Minibinder mutations against UPF0235 protein A2Z14_09220

The target is UPF0235 protein A2Z14_09220 from Chloroflexota: MRNFRLHDGKHGAALTIRVTPRARKTEFSGIMEDGTIRIRISAPPVEGKANKALIHFLSKVLKVRKNRIEIVAGEKSLDKIVSILDMTAEQVQERIMEHFQFK

The starting minibinder is: SSQKEIYRAAVKIAEKFMEARSSGAKLSRSEYEEARSKLKKLLAEAENLPNPDPRLINLLEFAIEMVEQMMREQ

In silico complex, binder last:
Amino acid sequence: MRNFRLHDGKHGAALTIRVTPRARKTEFSGIMEDGTIRIRISAPPVEGKANKALIHFLSKVLKVRKNRIEIVAGEKSLDKIVSILDMTAEQVQERIMEHFQFK
Amino acid sequence: SSQKEIYRAAVKIAEKFMEARSSGAKLSRSEYEEARSKLKKLLAEAENLPNPDPRLINLLEFAIEMVEQMMREQ
Repeated sequence: MRNFRLHDGKHGAALTIRVTPRARKTEFSGIMEDGTIRIRISAPPVEGKANKALIHFLSKVLKVRKNRIEIVAGEKSLDKIVSILDMTAEQVQERIMEHFQFK
Repeated sequence: SSQKEIYRAAVKIAEKFMEARSSGAKLSRSEYEEARSKLKKLLAEAENLPNPDPRLINLLEFAIEMVEQMMREQ
């Protein structure tokens, strides 16, 4: 069974995300072999629109305010490191699994 | 500020290793060791700031773990 690539840090969790922009809808689309979470984003990859949509989507899935979520690396890349303050990696994994019911 | 400089350095290293992992590129053992050493120094510097940014701490901790995991996979 593949696990998400999640980090449990002093101040929260972090994870890697691969974004596919210009999708018809925003949704999880899989987990890569290295544990990176694939997410489709309905926004174009311009002027931070895809990044804003990603943060909004994660805020809804994780049930935390957007200011707890930040793209800390890969801001201009499809591969991103995302920080989620004040959540454990276990909590993040539970919320993602609960929301999307991976099978 | 010194926080911005630490952040830029951390991002540069993290993005290099994310790119290598994503593309399947092989990096040398010394490149992994140098990155880990630099990231650990950056983490110590960030932790010694008067008001450390928790997001920067998360990035540095994640980047160290990522590099160490990639070293183990060699």

Every structure and binding effect described here is a computed prediction, not a measurement.

The predicted effect of Y7V, E15H and N58S, relative to the starting design, is to reduce binding sharply. In the binder's first helix, Tyr7 and Glu15 hydrogen-bond to the backbone of target Val72 and Gly74, while Asn58 in the third helix bonds to target Ser83. The mutant has no reliable pose, perhaps because all three anchors change at once. The starting design remains the parent, the best design so far.

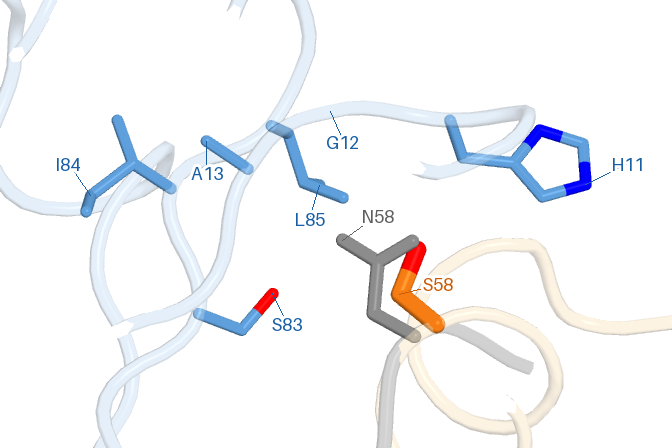
N58S laid onto the parent's pose near target His11 and Ser83, with the old side chain gray, the new one orange and target residues blue. In every panel, a dashed line is a polar contact in that particular model; the text goes by what most predictions agree on, which may be fewer bonds.

The Y7R, R21Q, F62L mutant is built from that parent and is predicted to be the stronger binder. Arg7 trades a backbone hydrogen bond for a salt bridge with target Glu70. At binder position 21, glutamine gives up a salt bridge to target Asp34 but hydrogen-bonds to target Arg5, replacing a like-charge pairing. Leu62, in the third helix, keeps phenylalanine's contacts with target His7, Ala14, Leu15 and Ile81. Better charge matching may explain the gain, though no mutation is isolated. All three carry forward.

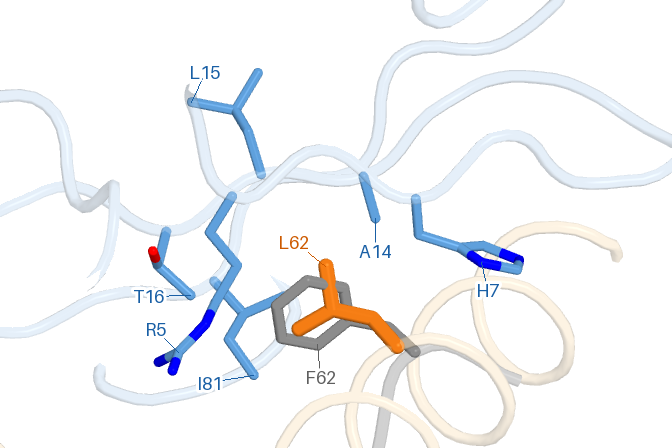
F62L beside target His7, Ala14, Leu15 and Ile81.

Given Q21S, L59Y and E61A, the binder is expected to bind much worse, and no dependable pose emerges. Serine is probably too short to reach target Arg5 as Gln21 does, and alanine cannot keep Glu61's hydrogen bond to target His7. Tyrosine may crowd the spot where Leu59, in the third helix, rests on target Val72 and Ile81. The parent stays.

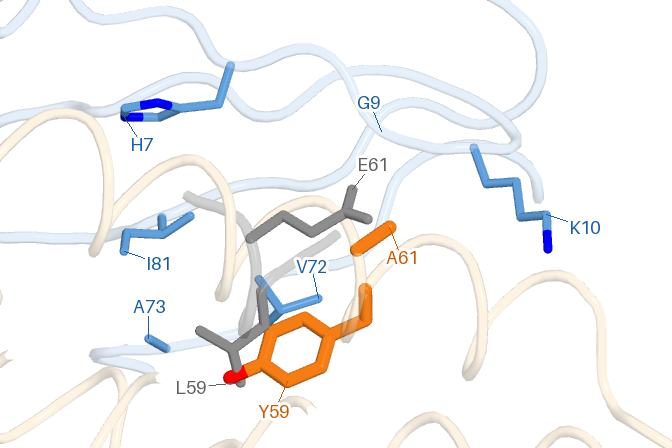
L59Y and E61A near target His7, Val72 and Ile81.

When E19V, E61L and E65D are applied, modelled binding weakens greatly. Binder position 19 makes no lasting contact with either side chain. In the parent, Glu61 and Glu65 sit a helical turn apart and both hydrogen-bond to target His7. Leu61 instead lies against target Gly9 and Lys10, and the shorter Asp65 bonds to the backbone of target Asp8. Losing both holds on the histidine is a plausible cause, and the mutations are dropped.

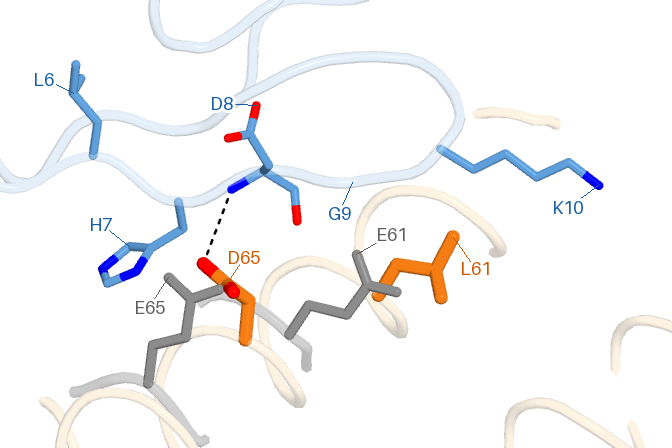
E61L and E65D along target residues Leu6 to Lys10.

Following R55V and E61A, the target is predicted to be bound better than by the parent. Val55, early in the third helix, gives up arginine's salt bridge with target Glu70 and its contact with Ser83, but stays against Leu85. A compact nonpolar group may suit that spot, especially as binder Arg7 already pairs with Glu70. Ala61 still touches target His7 without a hydrogen bond, so E61A alone probably does not account for the earlier mutant's loss. This becomes the parent.

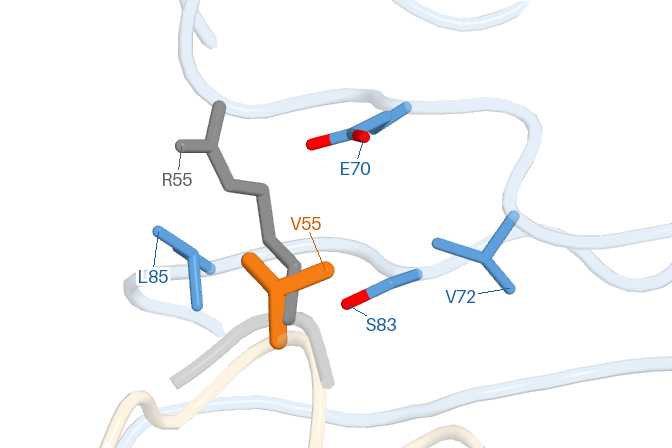
R55V among target Glu70, Val72, Ser83 and Leu85.

What A61G, E65L and Q69K do to computed binding is lower it substantially. Binder positions 61 and 65 both let go of target His7, and glycine may also loosen the helix. Lys69 forms a salt bridge with target Asp34 but loses glutamine's hydrogen bond to Arg5. The binder shifts, breaking the bonds from its Gln21 to target Arg5 and its Ser22 to target Arg18. One new salt bridge apparently cannot make up for this, and the parent is kept.

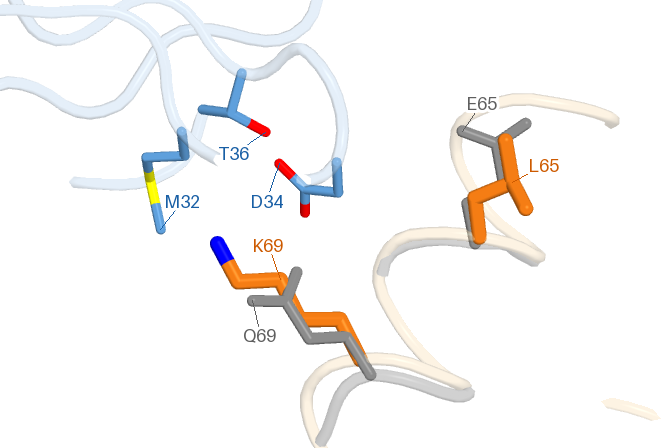
Q69K and E65L, with the parent laid onto the new pose, and target Met32, Asp34 and Thr36.

The E15D, N58L, A61E mutant comes from the same parent and is modelled as the tighter binder. Asp15 keeps the hydrogen bond to the backbone of target Gly74. Leu58 exchanges a bond to target Ser83 for packing across Gly12, Ala13 and Ser83, small strand residues that seem to leave room for a nonpolar side chain. Glu61 restores its bond to target His7. The changes at 58 and 61 could each contribute, and all three mutations carry forward.

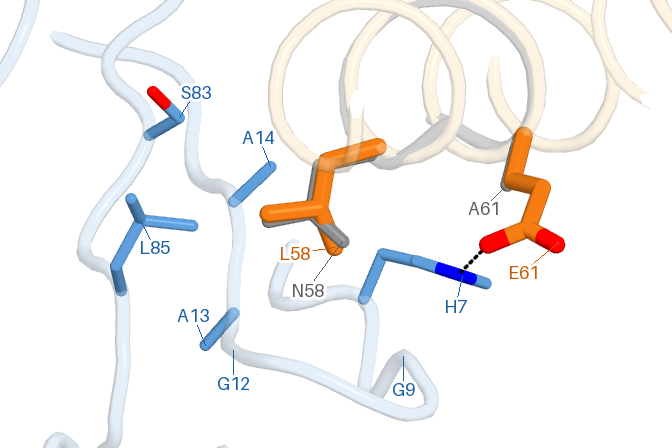
N58L and A61E near target His7, Gly12, Ala13 and Ser83.

If the binder receives L59I and E61D, it is predicted to bind far more weakly, with no trustworthy pose. Both changes look conservative. However, isoleucine branches next to the backbone and may not lie on target Val72 and Ile81 as Leu59 does. Aspartate keeps Glu61's charge with less reach toward target His7, but since alanine is tolerated here, a lost hydrogen bond is an incomplete explanation. Neither is kept.

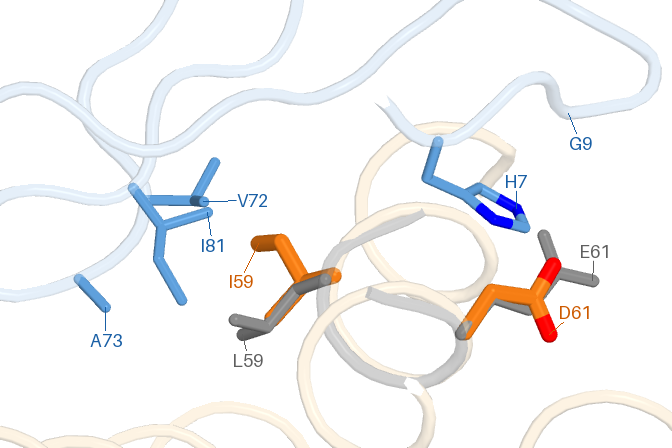
L59I and E61D laid onto the parent's pose near target His7, Val72 and Ile81.

With S23I, L49K and M66L applied, the hold on the target is expected to weaken markedly. Binder position 23 in the first helix and position 49 in a loop have no stable target contact before or after. Met66 lies against target Arg5, which Leu66 only grazes. So small a contact change does not explain so large a loss. The parent stands.

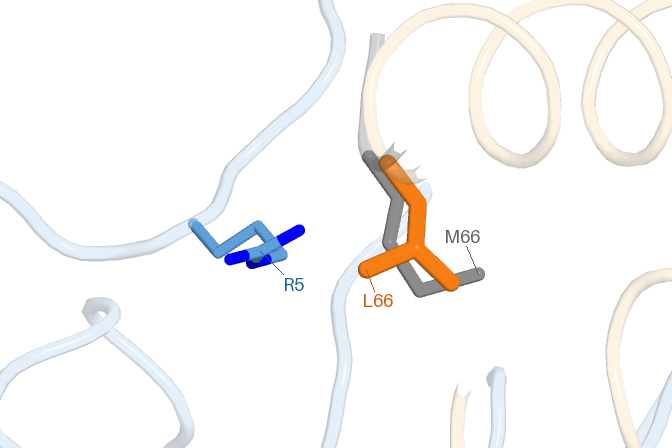
M66L beside target Arg5.

After L59M, E61R and L62K, predicted binding is much poorer than the parent's. Met59 keeps target Val72 but loses Ile81, and Arg61 leaves target His7 for Phe4. Lys62 brings a charge to the largely nonpolar patch of target Ala14, Leu15 and Ile81, and no longer touches Arg5 or His7. The binder moves, again losing its bonds from Gln21 and Ser22 to the target's Arg5 and Arg18. The two new positive charges may suit this surface poorly, and the mutant is set aside.

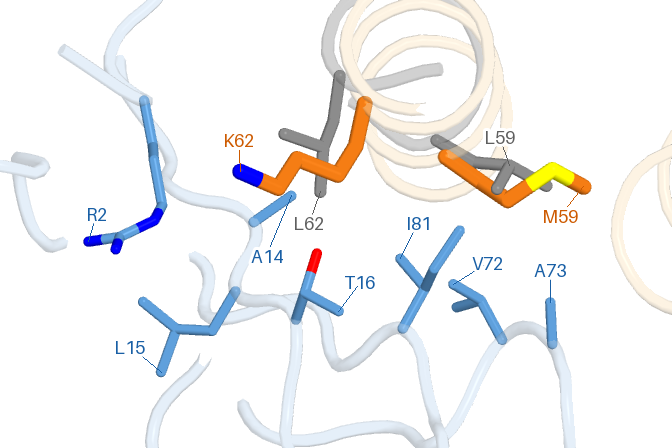
L62K and L59M near target Ala14, Leu15, Val72 and Ile81.

The predicted effect of V11K, M18L and S22A, all in the first helix, is essentially nothing. Lys11 swaps contact with target Ala73 for a salt bridge to Glu75. Leu18 covers the same target residues as methionine: Ala73, Asp79, Lys80 and Ile81. Ala22 loses serine's hydrogen bonds to target Arg18 and Asp79, while binder Gln21 picks up one to Asp79. Gains and losses may cancel, and the parent is unchanged.

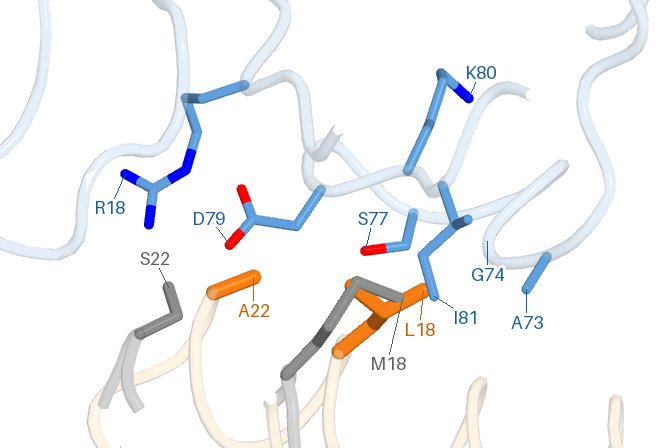
M18L and S22A near target Arg18, Ala73, Asp79 and Ile81.

The M18E, L62E, E65S mutant is computed to be by far the weaker binder, and it finds no convincing pose. Binder Met18 and Leu62 both rest on target Ile81 from different helices. Glutamates would bring two charges to that nonpolar contact, one of them near target Asp79, which is probably costly. Serine may also fall short of target His7, which Glu65 reaches. None carries forward.

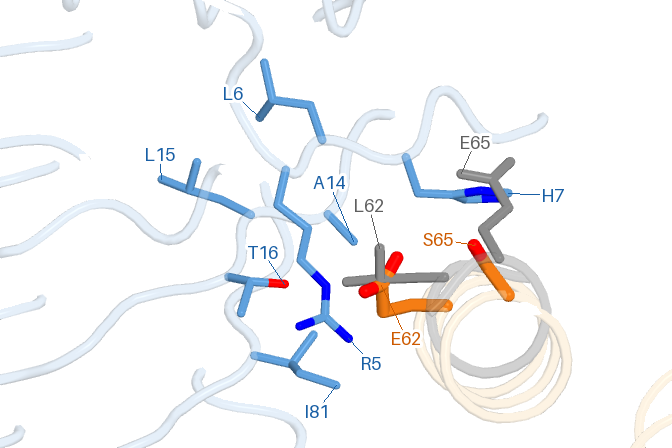
L62E and E65S near target His7, Ala14, Leu15 and Ile81.

Given L58V and Q69K, the binder is expected to bind considerably worse, again without a reliable pose. Valine is shorter than Leu58 and may fail to span target Gly12, Ala13 and Ser83. Lysine replaces Gln69's hydrogen bond to target Arg5 with a potential like-charge pairing. Both mutants with Q69K fare badly, though neither isolates it. The parent remains.

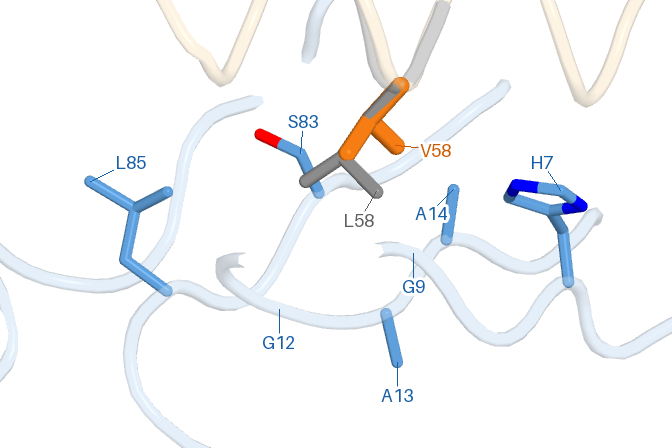
L58V laid onto the parent's pose near target Gly12, Ala13 and Ser83.

When M18Q, L58I and L62M are applied, modelled affinity falls steeply. Gln18 gains a hydrogen bond to the backbone of target Lys80 but loses Ala73. Ile58 touches target His11 in place of Ala13, and Met62 loses target Arg5 and Leu15. Binder Val55 and Leu59 also come away from target Val72 and Ile81, respectively. The new bond seems a poor trade for this nonpolar packing, and the mutations are dropped.

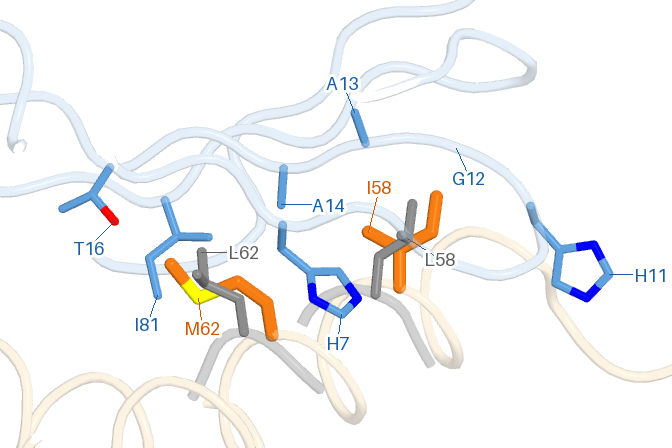
L58I and L62M near target His7, His11, Ala13 and Ile81.

Following R7Q, L59R and E61Y, the target is predicted to be bound far worse than by the parent, and the pose is unresolved. Gln7 cannot form arginine's salt bridge with target Glu70. Arg59 would put a charge against target Val72 and Ile81, and Tyr61 a bulky ring where glutamate meets target His7. Any of these could be responsible, and the parent is retained.

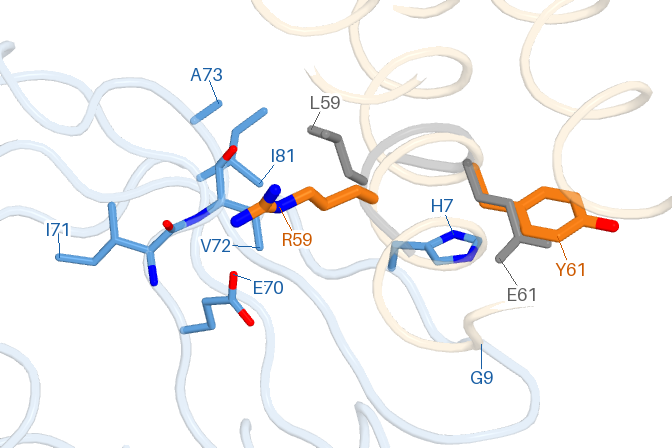
L59R and E61Y laid onto the parent's pose near target His7, Val72 and Ile81.

What L58E and L62K do to predicted binding is reduce it severely, leaving no credible pose. These binder leucines, one turn apart, cover the target strand from Gly12 to Leu15. Charged replacements would have to shed water there with little in return, which fits the poor showing of the other mutants charged at position 62. Neither is adopted.

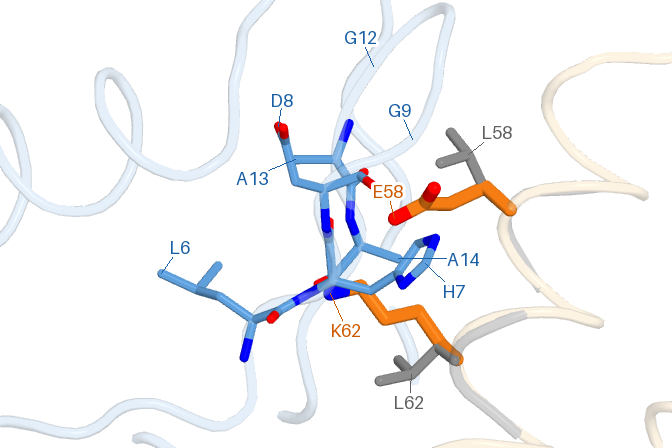
L58E and L62K laid onto the parent's pose near target His7, Gly12, Ala13 and Ala14.

The best design overall carries Y7R, E15D, R21Q, R55V, N58L and F62L, with Glu61 restored. It has a confidently modelled interface and is predicted to bind far better than the start: SSQKEIRRAAVKIADKFMEAQSSGAKLSRSEYEEARSKLKKLLAEAENLPNPDPVLILLLELAIEMVEQMMREQ

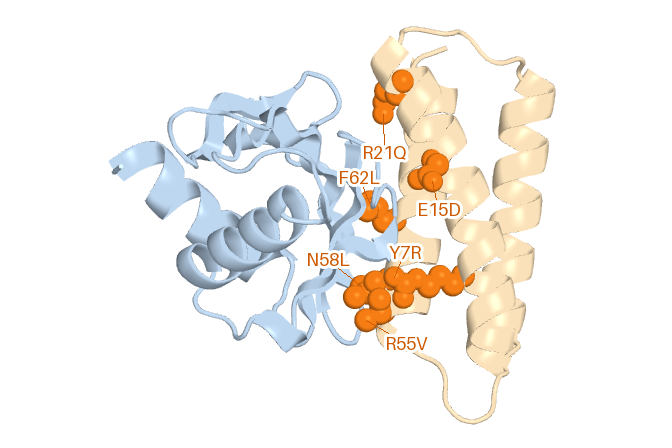
The final complex, with the target pale blue, the binder pale orange and side chains that differ from the start as orange spheres.

The predictions favor a nonpolar center laid across the target's strands, although every mutant combines changes, so preferences at single positions are inferences. Leucines at binder positions 58, 59 and 62 cover target Gly12 to Leu15, Val72, Ile81 and Ser83. Valine at 55 meets target Val72 and Leu85, and methionine or leucine at 18 covers target Ala73 and Ile81.

Around that center, the predictions favor matched polar partners: binder Arg7 for target Glu70, Asp15 for the Gly74 backbone, and neutral glutamines at 21 and 69 for Arg5. Target His7 is best served by glutamates at binder positions 61 and 65, with alanine tolerated at 61. They disfavor charges at 18, 58, 59 and 62, positive side chains facing target Arg5, and losing both contacts with His7. Even valine, isoleucine or methionine in place of the three central leucines appears only in mutants predicted to bind much worse.